# Residue by Residue: A Minibinder on an NTF2-Family Protein

The site on this target is marked by an acid in unusual company: a strand glutamate with a tyrosine, a valine and a phenylalanine close by. A charged group in such surroundings calls for a partner of opposite charge, and much of the binder's loop chemistry is arranged around that need.

The target is a nuclear transport factor 2 family protein from Gammaproteobacteria, and the binder is a 67-residue helical minibinder. Every structure here is a model, and every change in binding is a computed forecast, not a laboratory result.

Target sequence: MSLIKNFRTKVIASLFCVTCSPWTPAIAGDATTATTATALGQNATPEAIVDAQLAAYNRRDLEGFLSFYAEDAVLANYPDHVTQTGKAEMRTRYQLRFSNPSLHAEIIKRITFGGFVIDHERVVAPPPAEGTLEAVAVYEIKDGKIVRVTFLKN

Starting binder sequence: DRLFDIPYLDPEDAREYRELLRKLLREPTGNARRALAFVKSLVAQGTAEGQRSALIALKSFFFDPTR

Structure prediction before any mutation:
């Protein structure tokens, strides 16, 4: 029954109902209770950690988002231009980003390799740009936390 | 002006802050207005942490092109 998987995907996509609505569907669920790294658990796969972090991003849930990061996590622009070091600096970046009610990111394609997750993403452009853009995010996961993200932008 | 009252930033950081703040003030977009309001709120704290965060917000606005 190949349609069963498509049906479940469509049901998840209907979380979506009516455009621009930030509705959270009522689900009896583990997905909504896994809003933090603690709720997700230390045995989560790198892919599950990045998925939960992206879900928190799309909810503009600052504390949930940051909970998936190591205290000393590093954000950088390719190849190695560090932009933030540690959660305190990240908090400021994402407080600003999460002030945009149109904020959204989705995965186009993913590669996983050991403790690495590499996502080709389409995102609502952060300021000063308008509209959407595509980027690559390279996540490094250690001990159940994101320790580094390197962004590539064309 | 309170936006330029940043005594807790060292000279190099203060120079960068002022440069980026002037650039932000010239931006006509809704994104720039939100960023300015956020920077104002951080500087209004009157603390070293608030001023460091204000600089980080300006740098993130201009130099972090991705999420």
């Amino acid at each position: 029954m190949s349609l069963i998987k498509n049906f479940r995907t469509k049901v998840i996509a209907s979380l979506f109902c009516v455009t621009c609505s930030p509705w959270t569907p009522a689900i009896a669920g583990d997905a909504t209770t896994a809003t933090t790294a603690t709720a997700l658990g230390q045995n989560a796969t790198p892919e599950a950690i990045v998925d939960a972090q992206l879900a928190a991003y799309n909810r503009r849930d600052l504390e949930g988002f940051l909970s998936f990061y190591a205290e000393d996590a590093v954000l950088a622009n390719y190849p190695d231009h560090v932009t933030q070091t540690g959660k305190a600096e990240m908090r400021t970046r994402y407080q600003l980003r999460f002030s945009n009610p149109s904020l959204h990111a989705e995965i186009i394609k993913r590669i996983t390799f050991g403790g690495f997750v590499i996502d080709h993403e389409r995102v609502v452009a952060p300021p000063p740009a308008e509209g959407t853009l595509e980027a690559v995010a390279v996540y490094e996961i250690k001990d159940g936390k994101i320790v580094r993200v390197t962004f590539l932008k064309n | 002006d309170r936006l330029f009252d940043i005594p807790y930033l060292d000279p190099e950081d203060a120079r960068e802050y002022r440069e980026l703040l002037r650039k932000l003030l010239r931006e006509p977009t809704g994104n720039a207005r939100r960023a300015l309001a956020f920077v104002k709120s951080l500087v209004a704290q009157g603390t070293a942490e608030g001023q460091r965060s204000a600089l980080i917000a300006l740098k993130s606005f201009f130099f972090d092109p991705t999420r």

The glutamate is the target's Glu121. In the starting model, the binder's last residue, Arg67, formed a salt bridge with it and hydrogen bonds to the target's Gln53 and Tyr139. Nearby, the binder's Asp64 paired with the target's Arg93. Binder helices 2 and 3 covered a second patch, which included the target's Thr92, Gln95, Leu96, Pro127 and Pro128. Each round below introduced one or more mutations into the reference, the best design found up to that point.

## Round 1: Phe38 to Gln, Ile56 to Gln, Thr66 to Tyr

Let's talk about phenylalanine 38 to glutamine, isoleucine 56 to glutamine and threonine 66 to tyrosine, made together. Phe38, on helix 2, lay against the target's Thr92, Gln95 and Leu96. Ile56, on helix 3, met Glu89 and Thr92 of the target. Thr66, in the final loop, touched the target's Phe151 and Lys153, and its backbone hydrogen-bonded to Arg93 and Arg97.

The trio was predicted to hurt binding badly, so the reference stayed as it was. The model gave no reliable placement for the new side chains. Swapping two greasy residues for polar ones probably cost nonpolar contact, but the three effects cannot be separated.

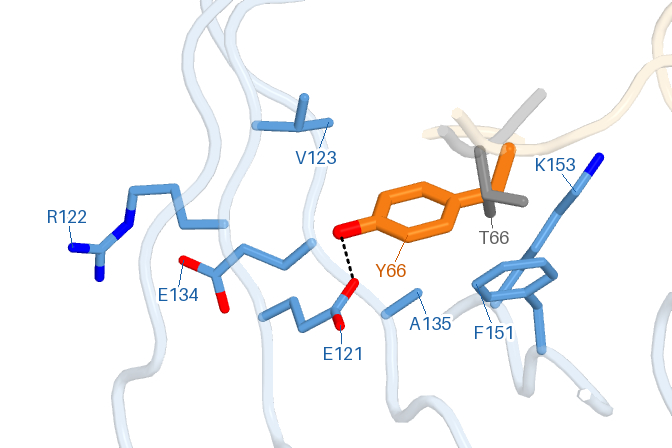
Threonine 66 to tyrosine, with the old side chain in gray, the new one in orange and target residues, including Phe151 and Lys153, in blue. The close-ups each come from a single predicted structure, whose polar contacts are dashed; the text goes by what most predictions agree on, which may be fewer bonds.

## Round 2: Pro65 to Asp

In silico, proline 65 to aspartate replaced a loop residue that rested against the target's Lys153. The change should lower affinity for the target, and the reference was kept.

Asp65 did form a salt bridge with Lys153, and the side chain of Thr66 gained a hydrogen bond to the target's Arg93. However, Ser60 lost its contact with Arg93, and Asp64 lost its contact with Thr83. The likely lesson is that a well-matched charge did not make up for disturbed neighbors.

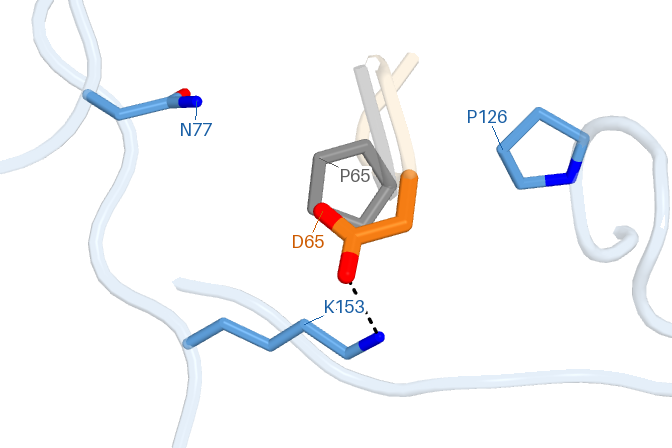
Proline 65 to aspartate, shown with the target's Asn77, Pro126 and Lys153.

## Round 3: Arg2 to Lys, Tyr8 to Asp, Ser53 to Ala

Arginine 2 to lysine, tyrosine 8 to aspartate and serine 53 to alanine were combined. Arg2 and Tyr8 sat in loops without lasting contact with the target, while Ser53, on helix 3, only grazed the target's Thr92.

Relative to the reference, the set was likely detrimental to binding, and it was not carried forward. Ala53 still grazed Thr92. Elsewhere, Thr66 gained a hydrogen bond to the target's Asn77, and Phe38 lost touch with Thr92. That loss may have contributed, but no single mutation can be blamed.

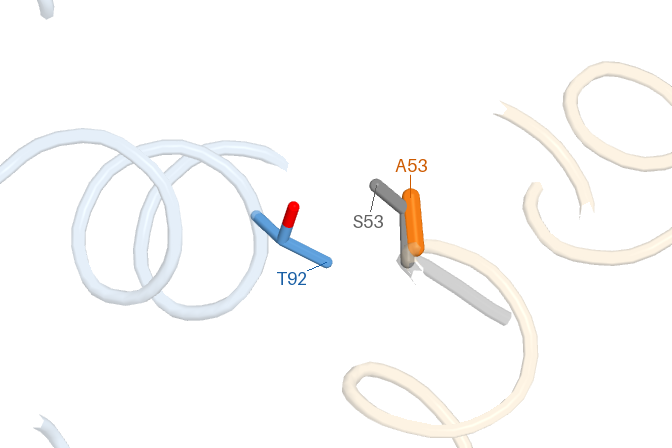
Serine 53 to alanine, shown beside the target's Thr92.

## Round 4: Phe38 to Arg

Phenylalanine 38 to arginine changed the helix 2 position on its own. As before, Phe38 covered the target's Thr92, Gln95 and Leu96.

In simulations of the complex, the arginine variant was predicted to bind far less favorably than the reference, which therefore stood. The new side chain could not be placed with confidence. A plausible reason is that a charged group is a poor substitute for an aromatic ring against Leu96.

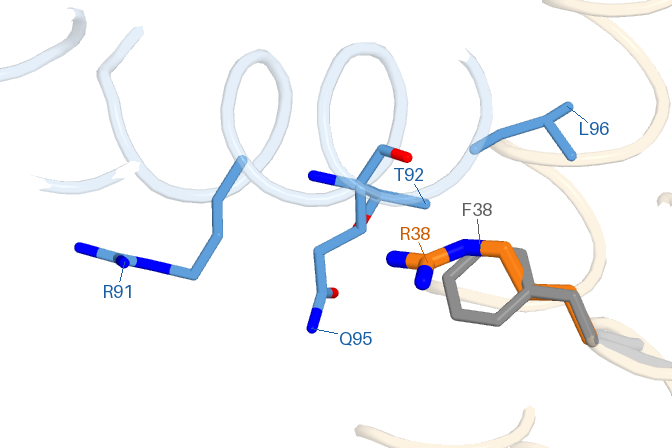
Phenylalanine 38 to arginine, with the variant laid onto the earlier design's pose near the target's Arg91, Thr92, Gln95 and Leu96.

## Round 5: Glu16 to Thr

Let's talk about glutamate 16 to threonine, on helix 1. Glu16 had no steady contact with the target.

The mutation was predicted to help binding, and the variant became the new reference. Thr16 did not reach the target either, so the contacts leave the gain unexplained.

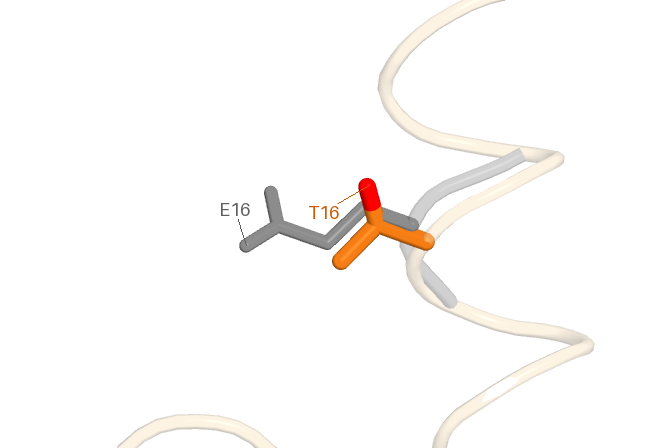
Glutamate 16 to threonine, where no target residue is close enough to be drawn.

## Round 6: Ser53 to Asp

In silico, serine 53 to aspartate placed an acid on helix 3, where Ser53 had only brushed the target's Thr92. It should lower affinity for the target considerably, and the reference was unchanged.

Asp53 hydrogen-bonded to Thr92, and Thr66 gained a side-chain hydrogen bond to the target's Arg93. In exchange, Phe61 lost its contact with the target's Leu96, and Asp64 lost its hydrogen bond to Gln84. The local gain probably did not cover those losses.

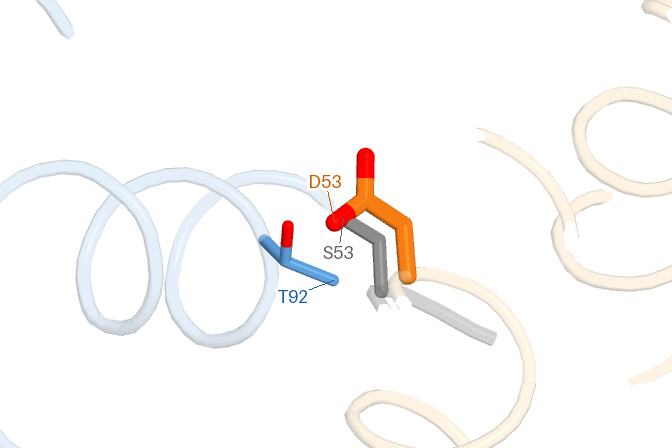
Serine 53 to aspartate, shown beside the target's Thr92.

## Round 7: Ser53 to Leu

Serine 53 to leucine put a larger, greasy side chain at the same helix 3 position, again in place of a serine that made only slight contact with the target's Thr92.

Relative to the reference, it was likely strongly detrimental to binding, and it was set aside. Leu53 made only glancing contact with the target's Ala88 and Thr92, although the neighboring Arg52 gained a salt bridge with Glu89. The added bulk may simply have fitted poorly here.

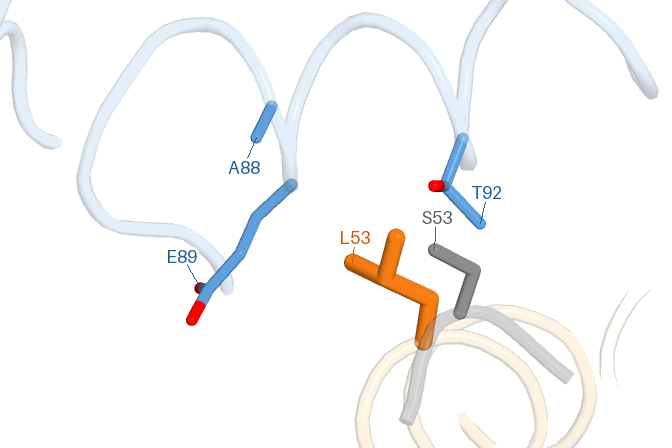
Serine 53 to leucine, shown with the target's Ala88, Glu89 and Thr92.

## Round 8: Asp1 to Ser

Aspartate 1 to serine altered the binder's first residue, in a loop with no lasting hold on the target.

In simulations of the complex, the serine variant was predicted to bind less favorably than the reference, which was retained. Ser1 made no steady contact either, and Asn31 even gained a hydrogen bond to the target's Glu130. The contacts offer no explanation for the loss.

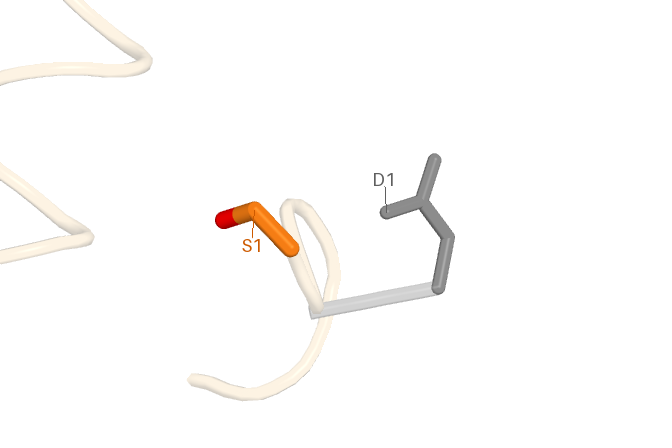
Aspartate 1 to serine, with the old binder laid onto the new pose and no target residue close enough to be drawn.

## Round 9: Ile6 to Val, Ser53 to Asp, Phe61 to Tyr

Let's talk about isoleucine 6 to valine, serine 53 to aspartate and phenylalanine 61 to tyrosine, made together. Ile6, in a loop, had no steady target contact. Ser53 skimmed the target's Thr92. Phe61, on helix 3, covered the target's Leu96, Pro127 and Pro128.

The combination was predicted to help binding and became the new reference. Tyr61 kept all three of its predecessor's contacts, Asp53 only skimmed Thr92, and Val6 remained clear of the target. Aspartate 53 alone had been forecast to do harm in Round 6, when the contact between residue 61 and Leu96 was lost. Its survival here may be part of the difference, though the gain cannot be assigned to any one mutation.

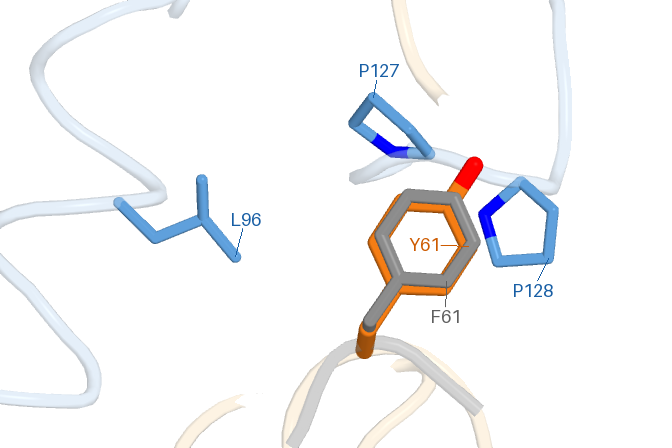
Phenylalanine 61 to tyrosine, shown with the target's Leu96, Pro127 and Pro128.

## Round 10: Asp10 to Pro

In silico, aspartate 10 to proline changed a loop residue that had no steady contact with the target. It should not noticeably alter affinity for the target, and the reference was left in place.

Pro10 made no steady contact either, which fits a position that seems to have little to do with the interface.

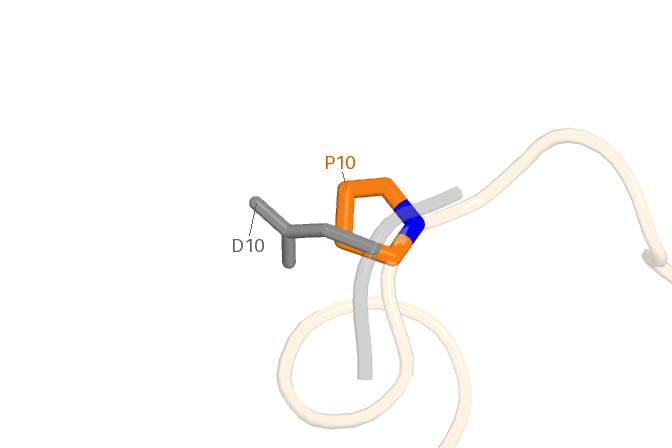
Aspartate 10 to proline, where no target residue is close enough to be drawn.

## Round 11: Asp53 to Ala

Aspartate 53 to alanine revisited helix 3, where the acid introduced in Round 9 made only slight contact with the target's Thr92.

Relative to the reference, it was likely beneficial for binding, and the alanine variant became the new reference. Ala53 touched Thr92 just as lightly. One plausible reason is that the aspartate's charge had no partner on the target, so a small neutral side chain suited the spot better.

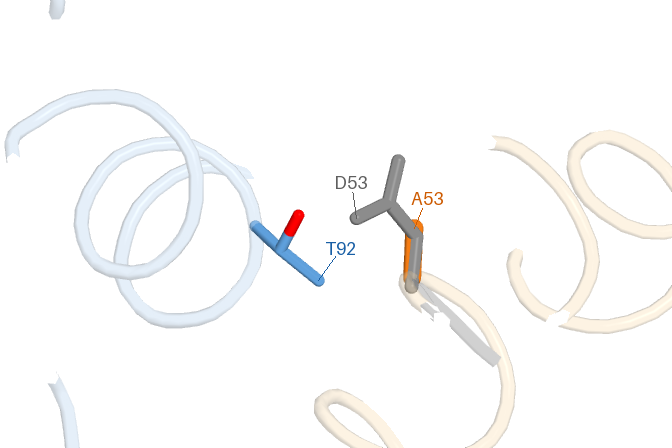
Aspartate 53 to alanine, shown beside the target's Thr92.

## Round 12: Glu27 to Asp

Glutamate 27 to aspartate shortened an acidic loop side chain that just reached the target's Pro128.

In simulations of the complex, the aspartate variant was predicted to bind less favorably than the reference, which remained in place. Asp27 no longer reached the target. Thr66 gained hydrogen bonds to Arg93 from both backbone and side chain, but Arg34 lost its bond to Ser99 and Asp64 its bond to Gln84. The loss at Asp64 is a possible cause.

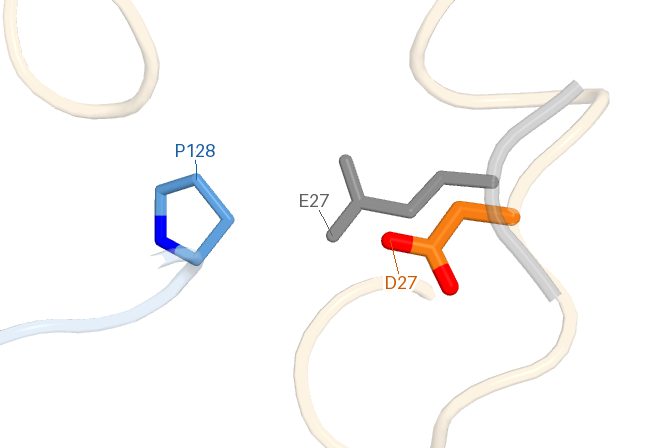
Glutamate 27 to aspartate, shown with the target's Pro128.

## Round 13: Phe38 to Val

Let's talk about phenylalanine 38 to valine, which kept a greasy side chain on helix 2 but removed the ring that covered the target's Thr92, Gln95 and Leu96.

It was predicted to hurt binding severely, and the reference did not change. Val38 touched only Gln95. Ala35 also lost Leu96, and Ser60 lost Arg93. The smaller side chain probably covered too little of the surface.

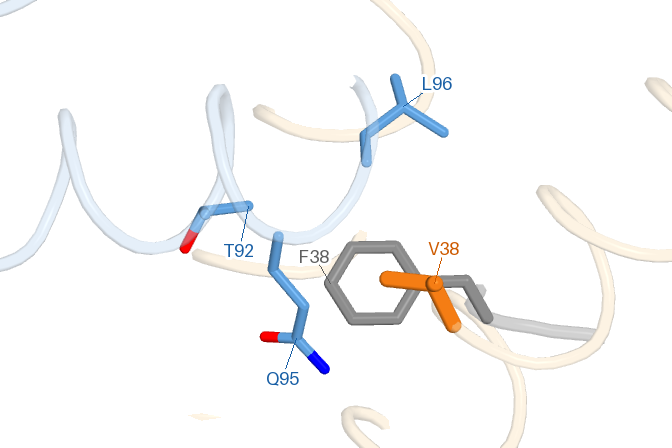
Phenylalanine 38 to valine, shown with the target's Thr92, Gln95 and Leu96.

## Round 14: Glu27 to Lys

In silico, glutamate 27 to lysine reversed the charge at the loop position that lightly met the target's Pro128. It should leave affinity for the target about the same, and the reference was kept.

Lys27 lost the Pro128 contact, and Arg34 lost its hydrogen bond to Ser99. Both losses also occurred in Round 12, so they probably matter little. Here, though, Asp64 kept its bond to Gln84.

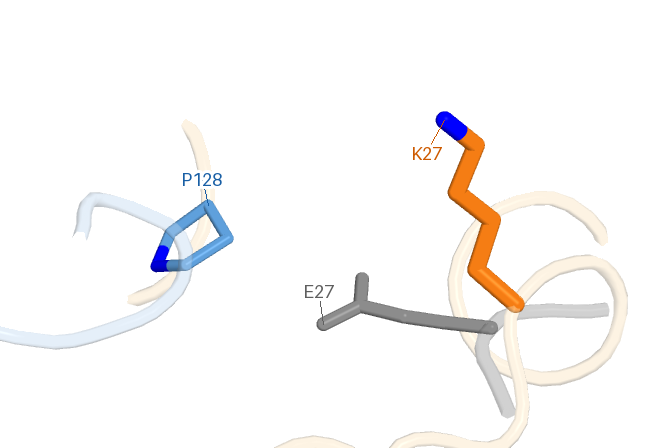
Glutamate 27 to lysine, shown with the target's Pro128.

## Round 15: Ala53 to Ile, Pro65 to Trp, Thr66 to Leu

Alanine 53 to isoleucine, proline 65 to tryptophan and threonine 66 to leucine were combined. Ala53 grazed the target's Thr92, and Pro65 rested on Lys153. Thr66 touched Phe151, while its backbone hydrogen-bonded to Arg97.

Relative to the reference, the set was likely highly detrimental to binding, and it was dropped. None of the new side chains had a trustworthy position in the model. Excess bulk is a reasonable suspicion, but the three mutations were not separated.

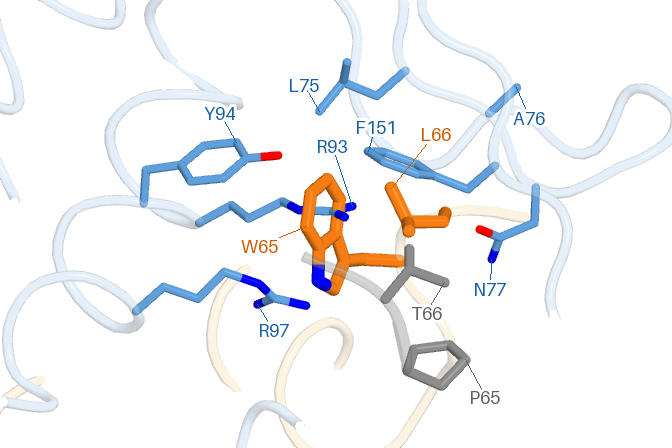
Proline 65 to tryptophan and threonine 66 to leucine, with the variant laid onto the earlier design's pose near target residues including Arg93, Arg97 and Phe151.

## Round 16: Ala57 to Pro

Alanine 57 to proline changed a helix 3 residue in light contact with the target's Thr92 and Leu96.

In simulations of the complex, the proline variant was predicted to bind far less favorably than the reference, which was retained. Pro57 made the same light contacts, but Tyr61 lost Leu96, Ser60 lost Arg93, and Asp64 lost its hydrogen bond to Gln84. Proline fits poorly within a helix, so it probably disturbed the residues around it.

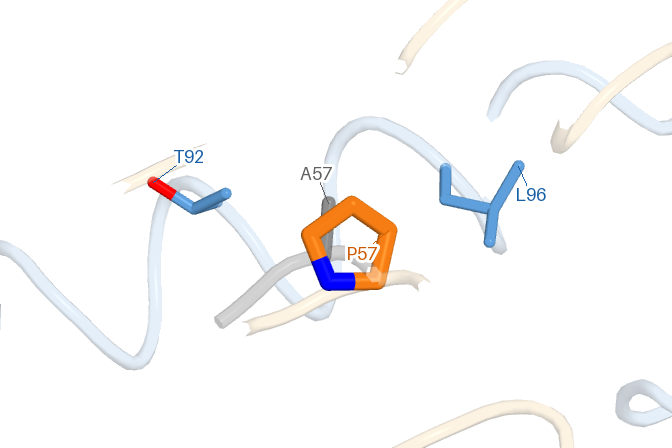
Alanine 57 to proline, shown with the target's Thr92 and Leu96.

## Round 17: Ser60 to Asp

Let's talk about serine 60 to aspartate, on helix 3. Ser60 touched the target's Arg93 and hydrogen-bonded to Arg97.

The mutation was predicted to hurt binding greatly, and the reference stood. Asp60 formed salt bridges with both arginines, yet Asp64 lost its contact with Arg93 and its hydrogen bond to Gln84, and Arg34 lost its bond to Ser99. The new acid may have competed with Asp64 for Arg93.

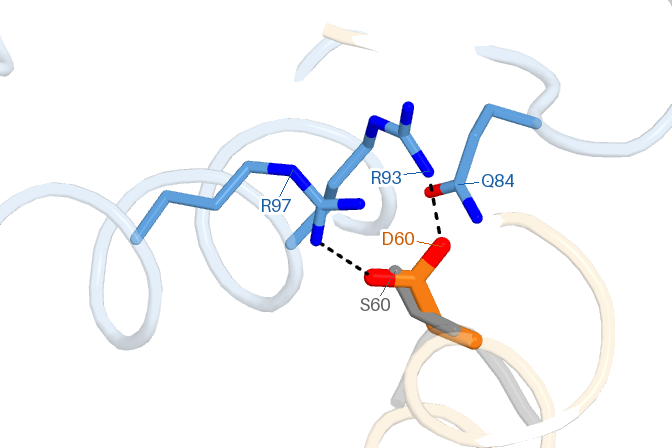
Serine 60 to aspartate, shown with the target's Gln84, Arg93 and Arg97.

## The final design

The best design overall was the reference set in Round 11. It differed from the start by isoleucine 6 to valine, glutamate 16 to threonine, serine 53 to alanine and phenylalanine 61 to tyrosine, and it was predicted to bind far more favorably than the starting binder.

Final binder sequence: DRLFDVPYLDPEDARTYRELLRKLLREPTGNARRALAFVKSLVAQGTAEGQRAALIALKSYFFDPTR

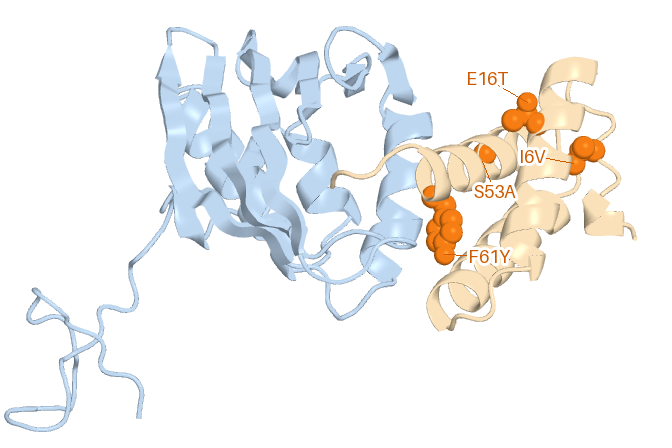
The whole final complex, with the target in pale blue, the binder in pale orange and the side chains that differ from the start as orange spheres.

## What this target wants from a binder

The predictions favored a large aromatic residue at position 38, set against the target's Thr92, Gln95 and Leu96. Arginine and valine each fared far worse there alone, and glutamine did so as part of a set. Position 61 also suited an aromatic residue facing Leu96, Pro127 and Pro128. Tyrosine served well there in the models, though its own contribution was never isolated. Ile56 is best kept greasy, on weaker evidence, since it was changed only in combination.

Position 53 favored a small, neutral side chain. Leucine and aspartate were each predicted to do harm alone, and alanine improved on aspartate, although alanine had also appeared in an unsuccessful set. Within helix 3, the predictions advise against proline at 57.

Around the target's Arg93 and Arg97, the predictions favored serine at 60 and the existing acid at 64. Adding a second acid was forecast to be costly despite its matching charge. Proline at 65 did better than aspartate, while the case for threonine at 66 rests only on combined changes. Arg67, the partner of Glu121, was never varied, so its importance is inferred from its many contacts.

Away from the interface, contacts were a poor guide: threonine at 16 was predicted to help and serine at 1 to hurt, neither for a visible reason. The broadest lesson is to judge a new bond by what its neighbors lose.